# Fitting a minibinder to a baseplate assembly protein

How do you grip a surface where small polar side chains sit among equally small greasy ones? This site on a baseplate assembly protein mixes serine, alanine and valine with a few charged residues, across strands and loops. A binder has to cover nonpolar atoms while compensating any polar groups it cuts off from water.

The target sequence: MECSVRVGKVSSVNTQKHAVRVAFSDVSAVSSEIPVLRFANGWAKDNSLPSVGDSVVCVFMGSGVGSGYCLGSFYRSGDSVPGNSDQFGVYFDDGSSFLYDRSKKSFVIVGDLEVSGEIKQGDSS

The starting binder, 93 residues long: GLYMDIESYDSVEDLMVAAIYAFEKYSEEEAEELVRKVLEKAKELLRKEGLNLKSEKEIAEFLVDKGILEAKERLGIEYSEETRERFVKLILQ

In silico complex, binder last:
Amino acid sequence: MECSVRVGKVSSVNTQKHAVRVAFSDVSAVSSEIPVLRFANGWAKDNSLPSVGDSVVCVFMGSGVGSGYCLGSFYRSGDSVPGNSDQFGVYFDDGSSFLYDRSKKSFVIVGDLEVSGEIKQGDSS
Amino acid sequence: GLYMDIESYDSVEDLMVAAIYAFEKYSEEEAEELVRKVLEKAKELLRKEGLNLKSEKEIAEFLVDKGILEAKERLGIEYSEETRERFVKLILQ
Repeated sequence: MECSVRVGKVSSVNTQKHAVRVAFSDVSAVSSEIPVLRFANGWAKDNSLPSVGDSVVCVFMGSGVGSGYCLGSFYRSGDSVPGNSDQFGVYFDDGSSFLYDRSKKSFVIVGDLEVSGEIKQGDSS
Repeated sequence: GLYMDIESYDSVEDLMVAAIYAFEKYSEEEAEELVRKVLEKAKELLRKEGLNLKSEKEIAEFLVDKGILEAKERLGIEYSEETRERFVKLILQ
């Protein structure tokens, strides 16, 4: 009985199942469709997937017959990492973002914001 | 191992990038059973798309070229013309 941790590249993405297939060069094989880890819980759900070609970390149970999970992608040497050490946020490839900037003590939205409900402001004090 | 979950594929592109990736590592004898299953599944998927290729050679070249293109675009892998010819021969055997 063995467990393994492998790094590979995403070969395909199944958005309906929140799953990927991953190519592993060391064994020259593409995995079964394996689910991608998400961090939200039952009342709040995230939906974010690695893209085809992304490097990802996976874990497999047993003898490696394709039963496993994709933990997600990571930045590699040479990748452009958005933002800086004063920021925490999500950055999109079109230049949009949603972040907190601690140097400004502000939440920052770069891009359009659509609101279906009310925007509430505090009292002037 | 070399187990491909061939029946779970629903696109020729996904199937063929996985298949040619596996073909690179195996001798013609080792790959024979895998190739037969891949070809059967690929033809099924092509018929669902309404593609009407006339000959076994045309089918083999189409499938290999599709897989090579997808491997380059998805995985950054380049295959030589010699390797392409080998993959075509594997399918035609």

At the start, binder loop residues S8 and Y9 meet target R21. The binder's first helix sets A18, Y21 and K25 against the target stretch from A23 to V30, while R74 and L75 on its third helix reach the target's strands and V52.

Every structure here is a computed model, and every binding outcome is a prediction drawn from such models. Each round makes replacements in the incumbent, the best design so far, and only a better variant displaces it.

## S8->D and R74->K

Does this variant retain less predicted affinity than the starting design? Yes, far less.

Binder S8 normally hydrogen-bonds to target R21, while binder R74 bonds to the backbone of target S11 and rests against target V52. The variant has no reliably modelled placement, so we cannot tell which replacement is responsible.

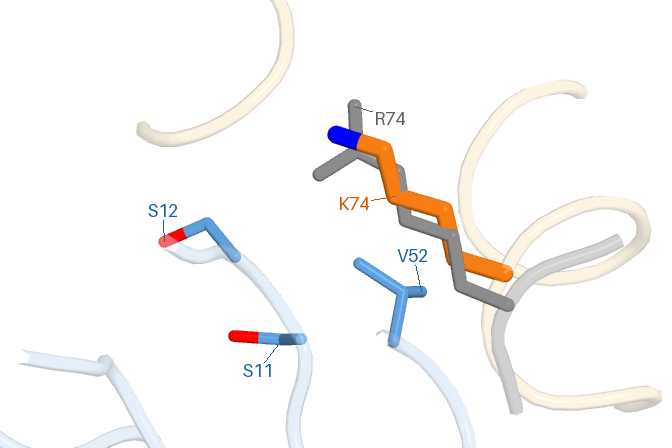
R74->K near target S11, S12 and V52, with the old side chain gray, the new one orange and target residues blue. Throughout, dashed lines are the polar contacts of just the one model drawn; the text follows the consensus of the predictions, so the two can differ.

## A18->D and Y21->F

Is predicted binding preserved, improved or reduced following these replacements? It is greatly improved, and both carry forward in a new incumbent.

Binder D18 keeps alanine's contact with target V30 and adds a hydrogen bond to target S11, whose hydroxyl suits a carboxylate. Binder F21 gives up tyrosine's hydrogen bonds but lies against target A23, F24, S25, S28, A29 and V30. Elsewhere, binder D14 and L75 gain contact with target S12 and S11, respectively. Either replacement, or both, could supply the benefit.

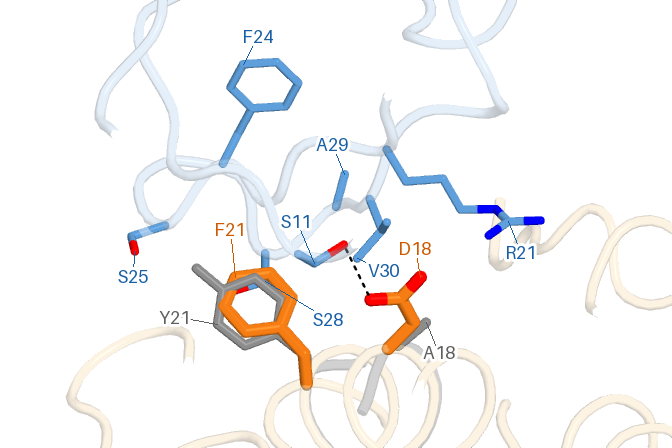
A18->D and Y21->F near target S11, F24, S25, S28 and V30.

## D18->V and R74->V

Does this pair represent an improvement in binding? No, the prediction is a large regression.

Both original side chains hydrogen-bond to target S11, which valine's cannot do. That is a plausible cause, though the model finds no dependable arrangement to inspect.

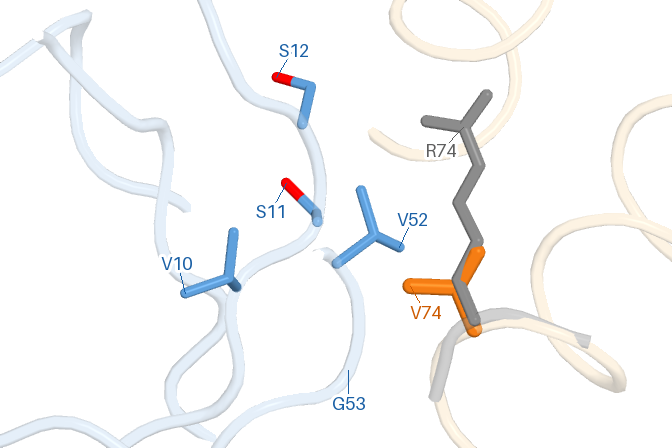
R74->V overlaid on the earlier pose, near target S11, V52 and G53.

## D14->Q and L75->W

Is there any binding penalty from these two? Yes, a heavy one is predicted.

On the first helix, Q14 still touches target S12. Binder W75 keeps contact with target S11 but loses leucine's contacts with target K9 and A23, including a backbone hydrogen bond to K9. Tryptophan may be too bulky here, although removing the charge of binder D14 could also matter.

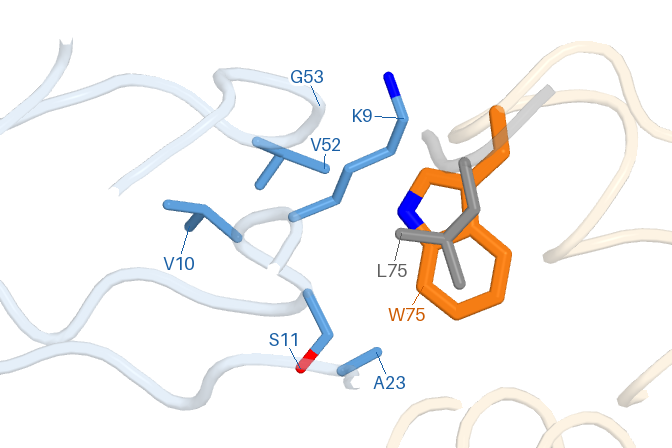
L75->W near target K9, S11, A23 and V52.

## D14->I and K25->Q

What's the likely effect of this combination? A large loss in binding is expected.

Binder I14 still meets target S12, and binder Q25 still meets target S28, so the contacts do not explain the drop. Both replacements remove a charge, but their effects cannot be separated.

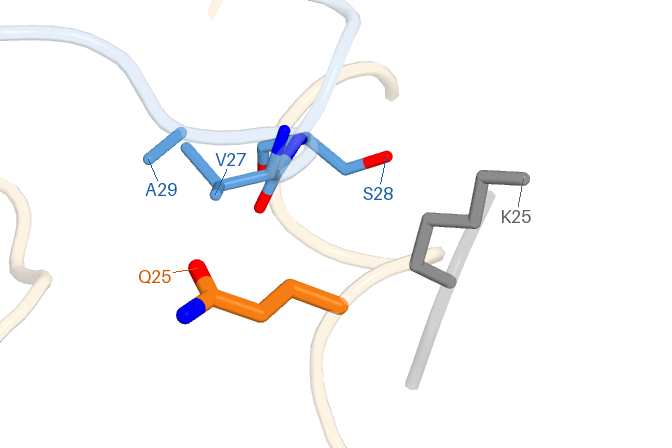
K25->Q beside target V27, S28 and A29.

## R74->K

Does this single replacement leave less predicted affinity than the incumbent has? Yes, much less.

Lysine keeps the positive charge and the contact with target V52, but the hydrogen bond to the target's S11 backbone disappears. Binder L75 also slips off target A23. Charge alone seems insufficient: arginine's longer reach and branched set of hydrogen-bond donors probably matter.

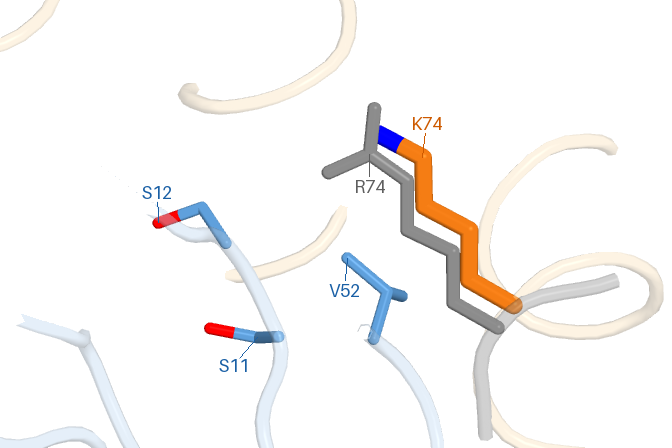
R74->K beside target S11, S12 and V52.

## F21->Y and R74->E

Is binding preserved, improved or reduced here? It is sharply reduced in the prediction.

Tyrosine restores the starting hydroxyl, while glutamate reverses arginine's charge and cannot donate its hydrogen bond to target S11. No trustworthy complex emerges. The lysine result makes binder position 74 a suspect, without clearing the tyrosine.

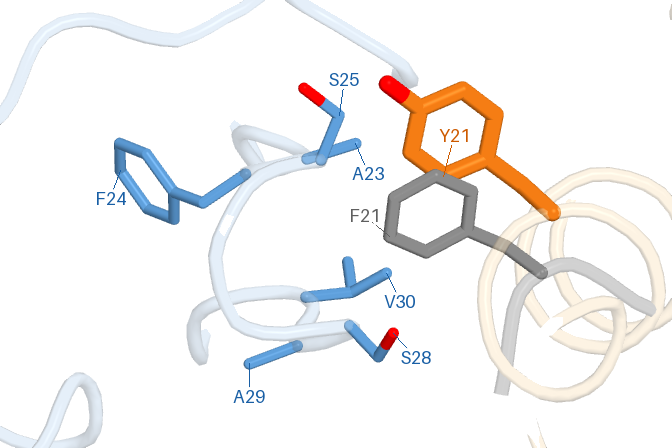
F21->Y among target A23, F24, S25, S28, A29 and V30.

## V17->Q

Does glutamine at this first-helix position improve binding? No, it is a predicted regression.

Binder V17 only grazes target S11, whereas Q17 hydrogen-bonds to its backbone. However, binder D14 loses target S12, and binder L75 loses its packing against target S11 and A23. Making room for the new bond may cost more than the bond returns.

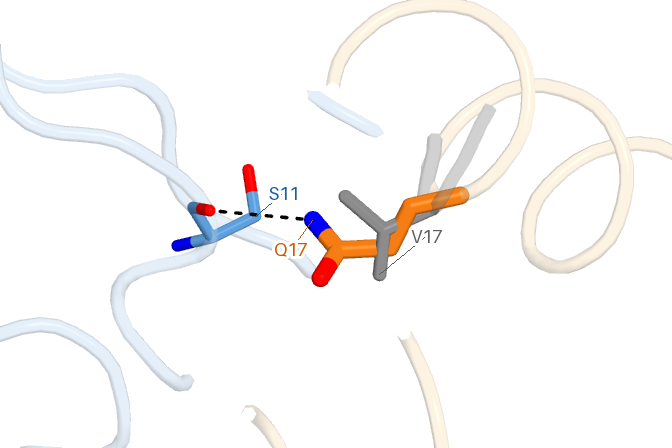
V17->Q next to target S11.

## D14->I and D18->E

Do these replacements carry a binding penalty? Yes, the computed penalty is large.

Isoleucine puts a hydrocarbon where aspartate meets target S12. Glutamate keeps the charge of binder D18 but adds a carbon, which could misalign the bond to target S11. With no credible bound structure, both explanations remain guesses.

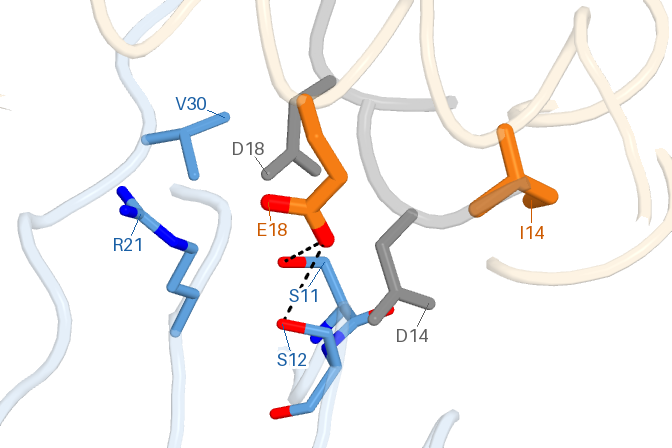
D14->I and D18->E near target S11, S12, R21 and V30.

## Y9->F and D18->E

What is this pair likely to do? It is predicted to weaken binding substantially.

Binder Y9 rests on target R21, and binder D18 touches target S11 and V30. Removing a hydroxyl and lengthening an acid sound conservative, yet together they leave the binder's placement uncertain.

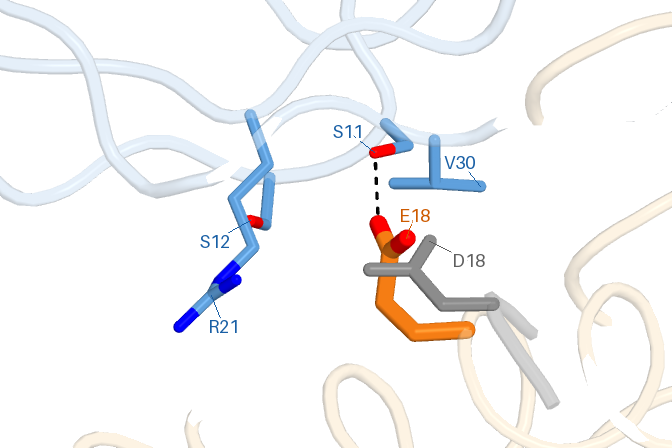
D18->E near target S11, S12, R21 and V30.

## D18->N and F21->A

Does this variant hold less affinity than the incumbent? Yes, far less, according to the model.

Asparagine keeps roughly aspartate's shape but drops the charge facing target S11. Alanine removes the ring that spreads across the target's loop. Either could hurt, and the modelled complex is too uncertain to say more.

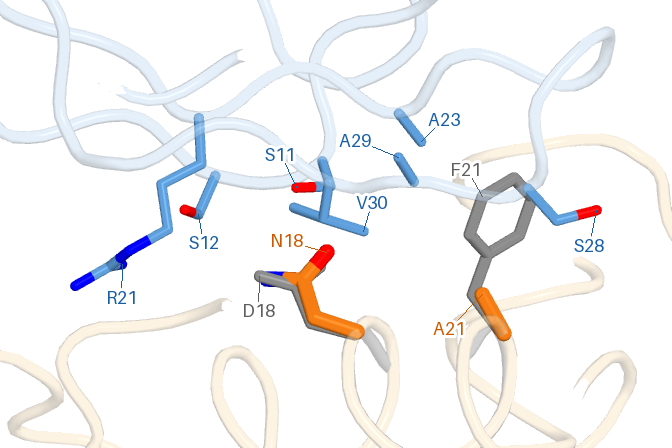
D18->N and F21->A overlaid on the earlier pose, near target S11, A23, S28 and V30.

## Y9->F and D18->H

Does predicted binding hold, rise or fall after these replacements? It falls steeply.

Histidine substitutes a larger, mostly neutral ring for the small acid bonded to target S11, while the binder ring beside target R21 loses its hydroxyl. A poor histidine fit is plausible, but there is no convincing docked structure to confirm it.

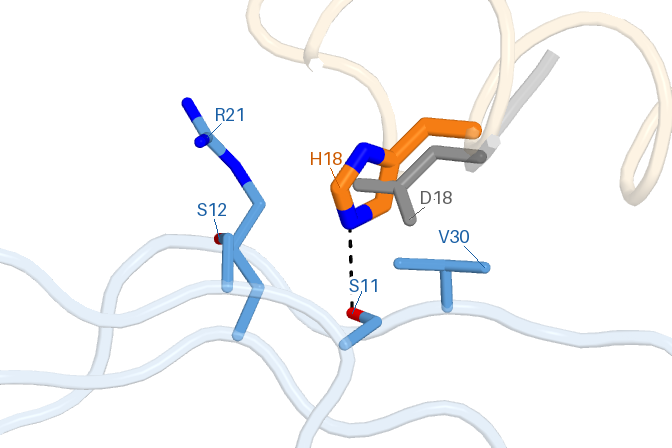
D18->H near target S11, S12, R21 and V30.

## K25->N

Is asparagine here an improvement? No, predicted binding is about the same, so the incumbent keeps K25.

Binder N25 maintains contact with target S28 and adds a hydrogen bond to the backbone of target V27, while binder L75 loses target A23. Lysine's charge appears dispensable, at least when asparagine takes its place.

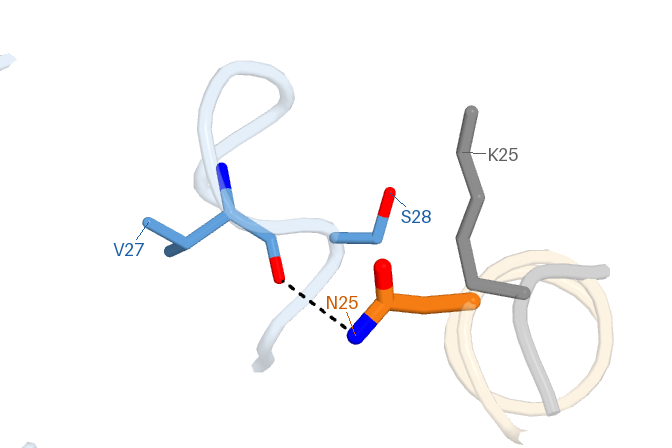
K25->N beside target V27 and S28.

## D18->E and F21->L

Is there a binding cost to this pair? Yes, a severe one is predicted.

Leucine remains hydrophobic but lacks the broad, flat face that binder F21 presents to the target's loop. Glutamate again lengthens the side chain facing target S11. The model settles on no clear binding mode, and neither replacement can be singled out.

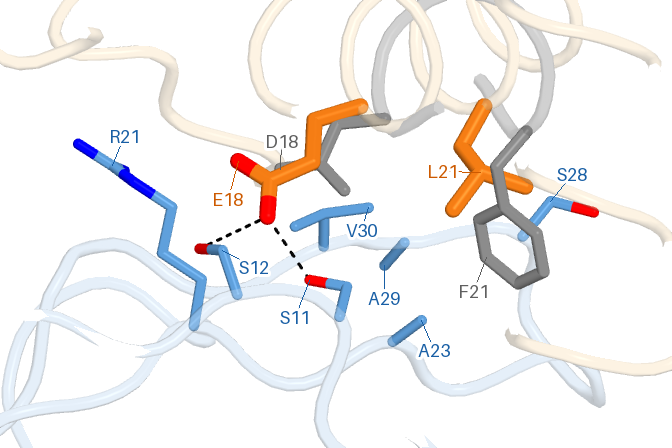
D18->E and F21->L near target S11, A23, S28, A29 and V30.

## S8->Y and D14->H

What should we expect from these two? The likely result is a major loss in computed binding.

Binder S8 hydrogen-bonds to target R21 through both backbone and side chain, and binder D14 sits against target S12. Rings may crowd these close approaches, although the variant's own contacts cannot be assigned reliably.

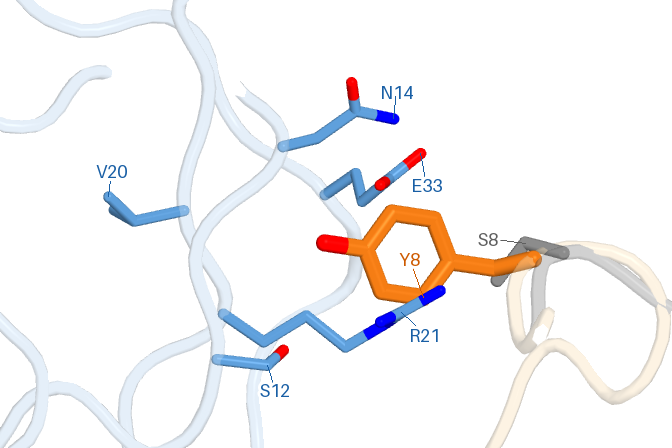
S8->Y overlaid on the earlier pose, near target S12, N14, R21 and E33.

## Y9->F

Does this replacement alone leave less affinity than the incumbent has? Yes, predicted affinity is lower.

Binder F9 still lies against target R21, so the contacts do not reveal why the hydroxyl helps. The loss is milder than when D18->E or D18->H accompanies it, suggesting that those replacements do additional harm.

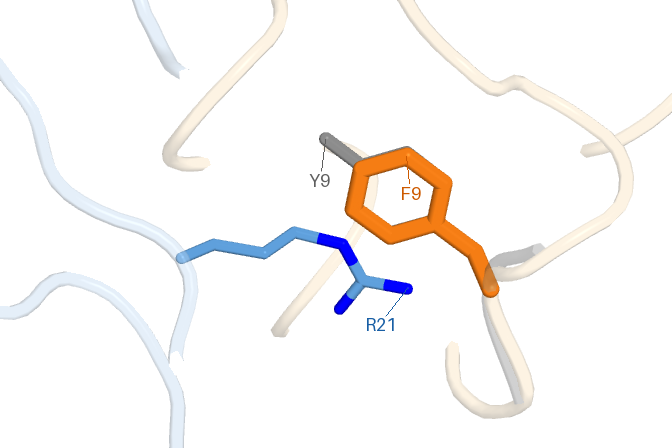
Y9->F beside target R21.

## A22->V

Is modelled binding preserved, improved or reduced with valine here? It is improved, and V22 joins the incumbent.

On the first helix, A22 makes no consistent contact with the target. Valine's extra methyl groups reach target A29, probably adding useful hydrophobic packing. Binder D5 also gains contact with target S32, while binder L75 lets go of target A23.

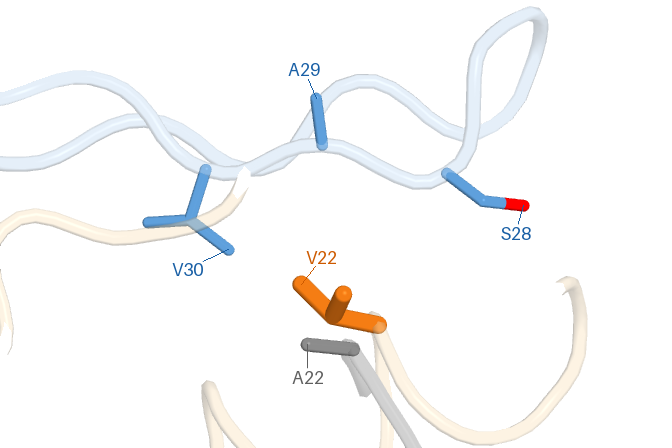
A22->V beside target S28, A29 and V30.

## L2->Y and Y26->L

Do these loop replacements improve on the incumbent? Yes, an improvement in binding is predicted, and both are kept.

Neither original residue has a lasting target contact. Now binder Y2 rests on target S28, which binder L26 just brushes. Binder Y3 gains backbone-to-backbone hydrogen bonds with target S28 and V30, much as neighbouring strands pair, plus a hydrogen bond to target S32.

In exchange, binder F21 loses target S28 and A29, and binder L75 loses its backbone bond to target K9. The new pairing may outweigh those losses, but neither replacement can take sole credit.

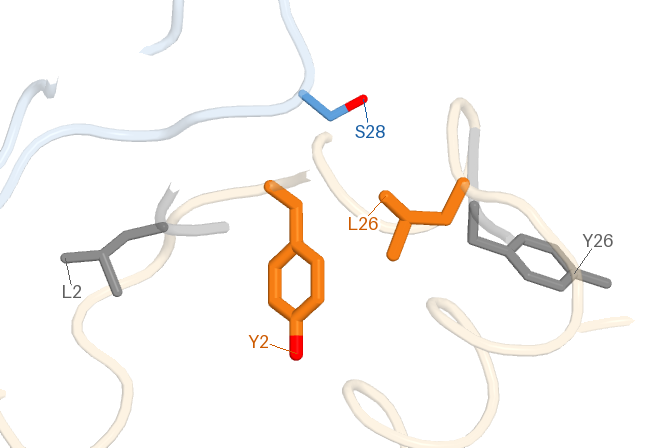
L2->Y and Y26->L near target S28, with the old binder overlaid on the new pose.

## The resulting design

That last variant is the best overall, with far better predicted binding than the start. It carries L2->Y, A18->D, Y21->F, A22->V and Y26->L, and its interface is modelled with confidence.

Its sequence: GYYMDIESYDSVEDLMVDAIFVFEKLSEEEAEELVRKVLEKAKELLRKEGLNLKSEKEIAEFLVDKGILEAKERLGIEYSEETRERFVKLILQ

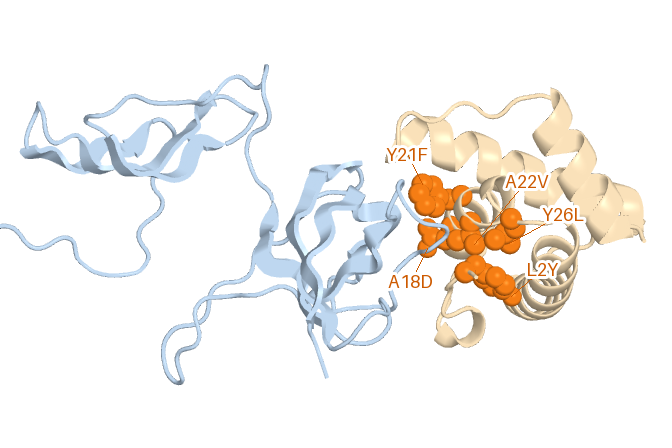
The final complex, with the target pale blue, the binder pale orange and side chains that differ from the start as orange spheres.

## What this target wants

Along the target's strands, the predictions favor precisely placed polar groups. The clearest case is binder R74, which bonds to the backbone of target S11 and cannot be matched even by lysine. Aspartate is favored at binder position 18, facing the same serine, though it is only ever changed alongside another residue. The best designs also keep binder S8 and Y9 at target R21, binder D14 at target S12, and binder L75 at target S11.

Along the target's loop, the predictions favor nonpolar packing from a phenylalanine at binder position 21 and a valine at 22. They also favor binder Y2 with L26, a combination that comes with backbone pairing through binder Y3. Binder position 25 accepts either lysine or asparagine.

The predictions argue against replacing binder R74, removing the hydroxyl of binder Y9, or putting glutamine at binder position 17. Paired replacements suggest, less directly, avoiding extra bulk at binder positions 8, 14, 18 and 75, and keeping the ring at 21. An added hydrogen bond is worth judging together with the contacts that change around it.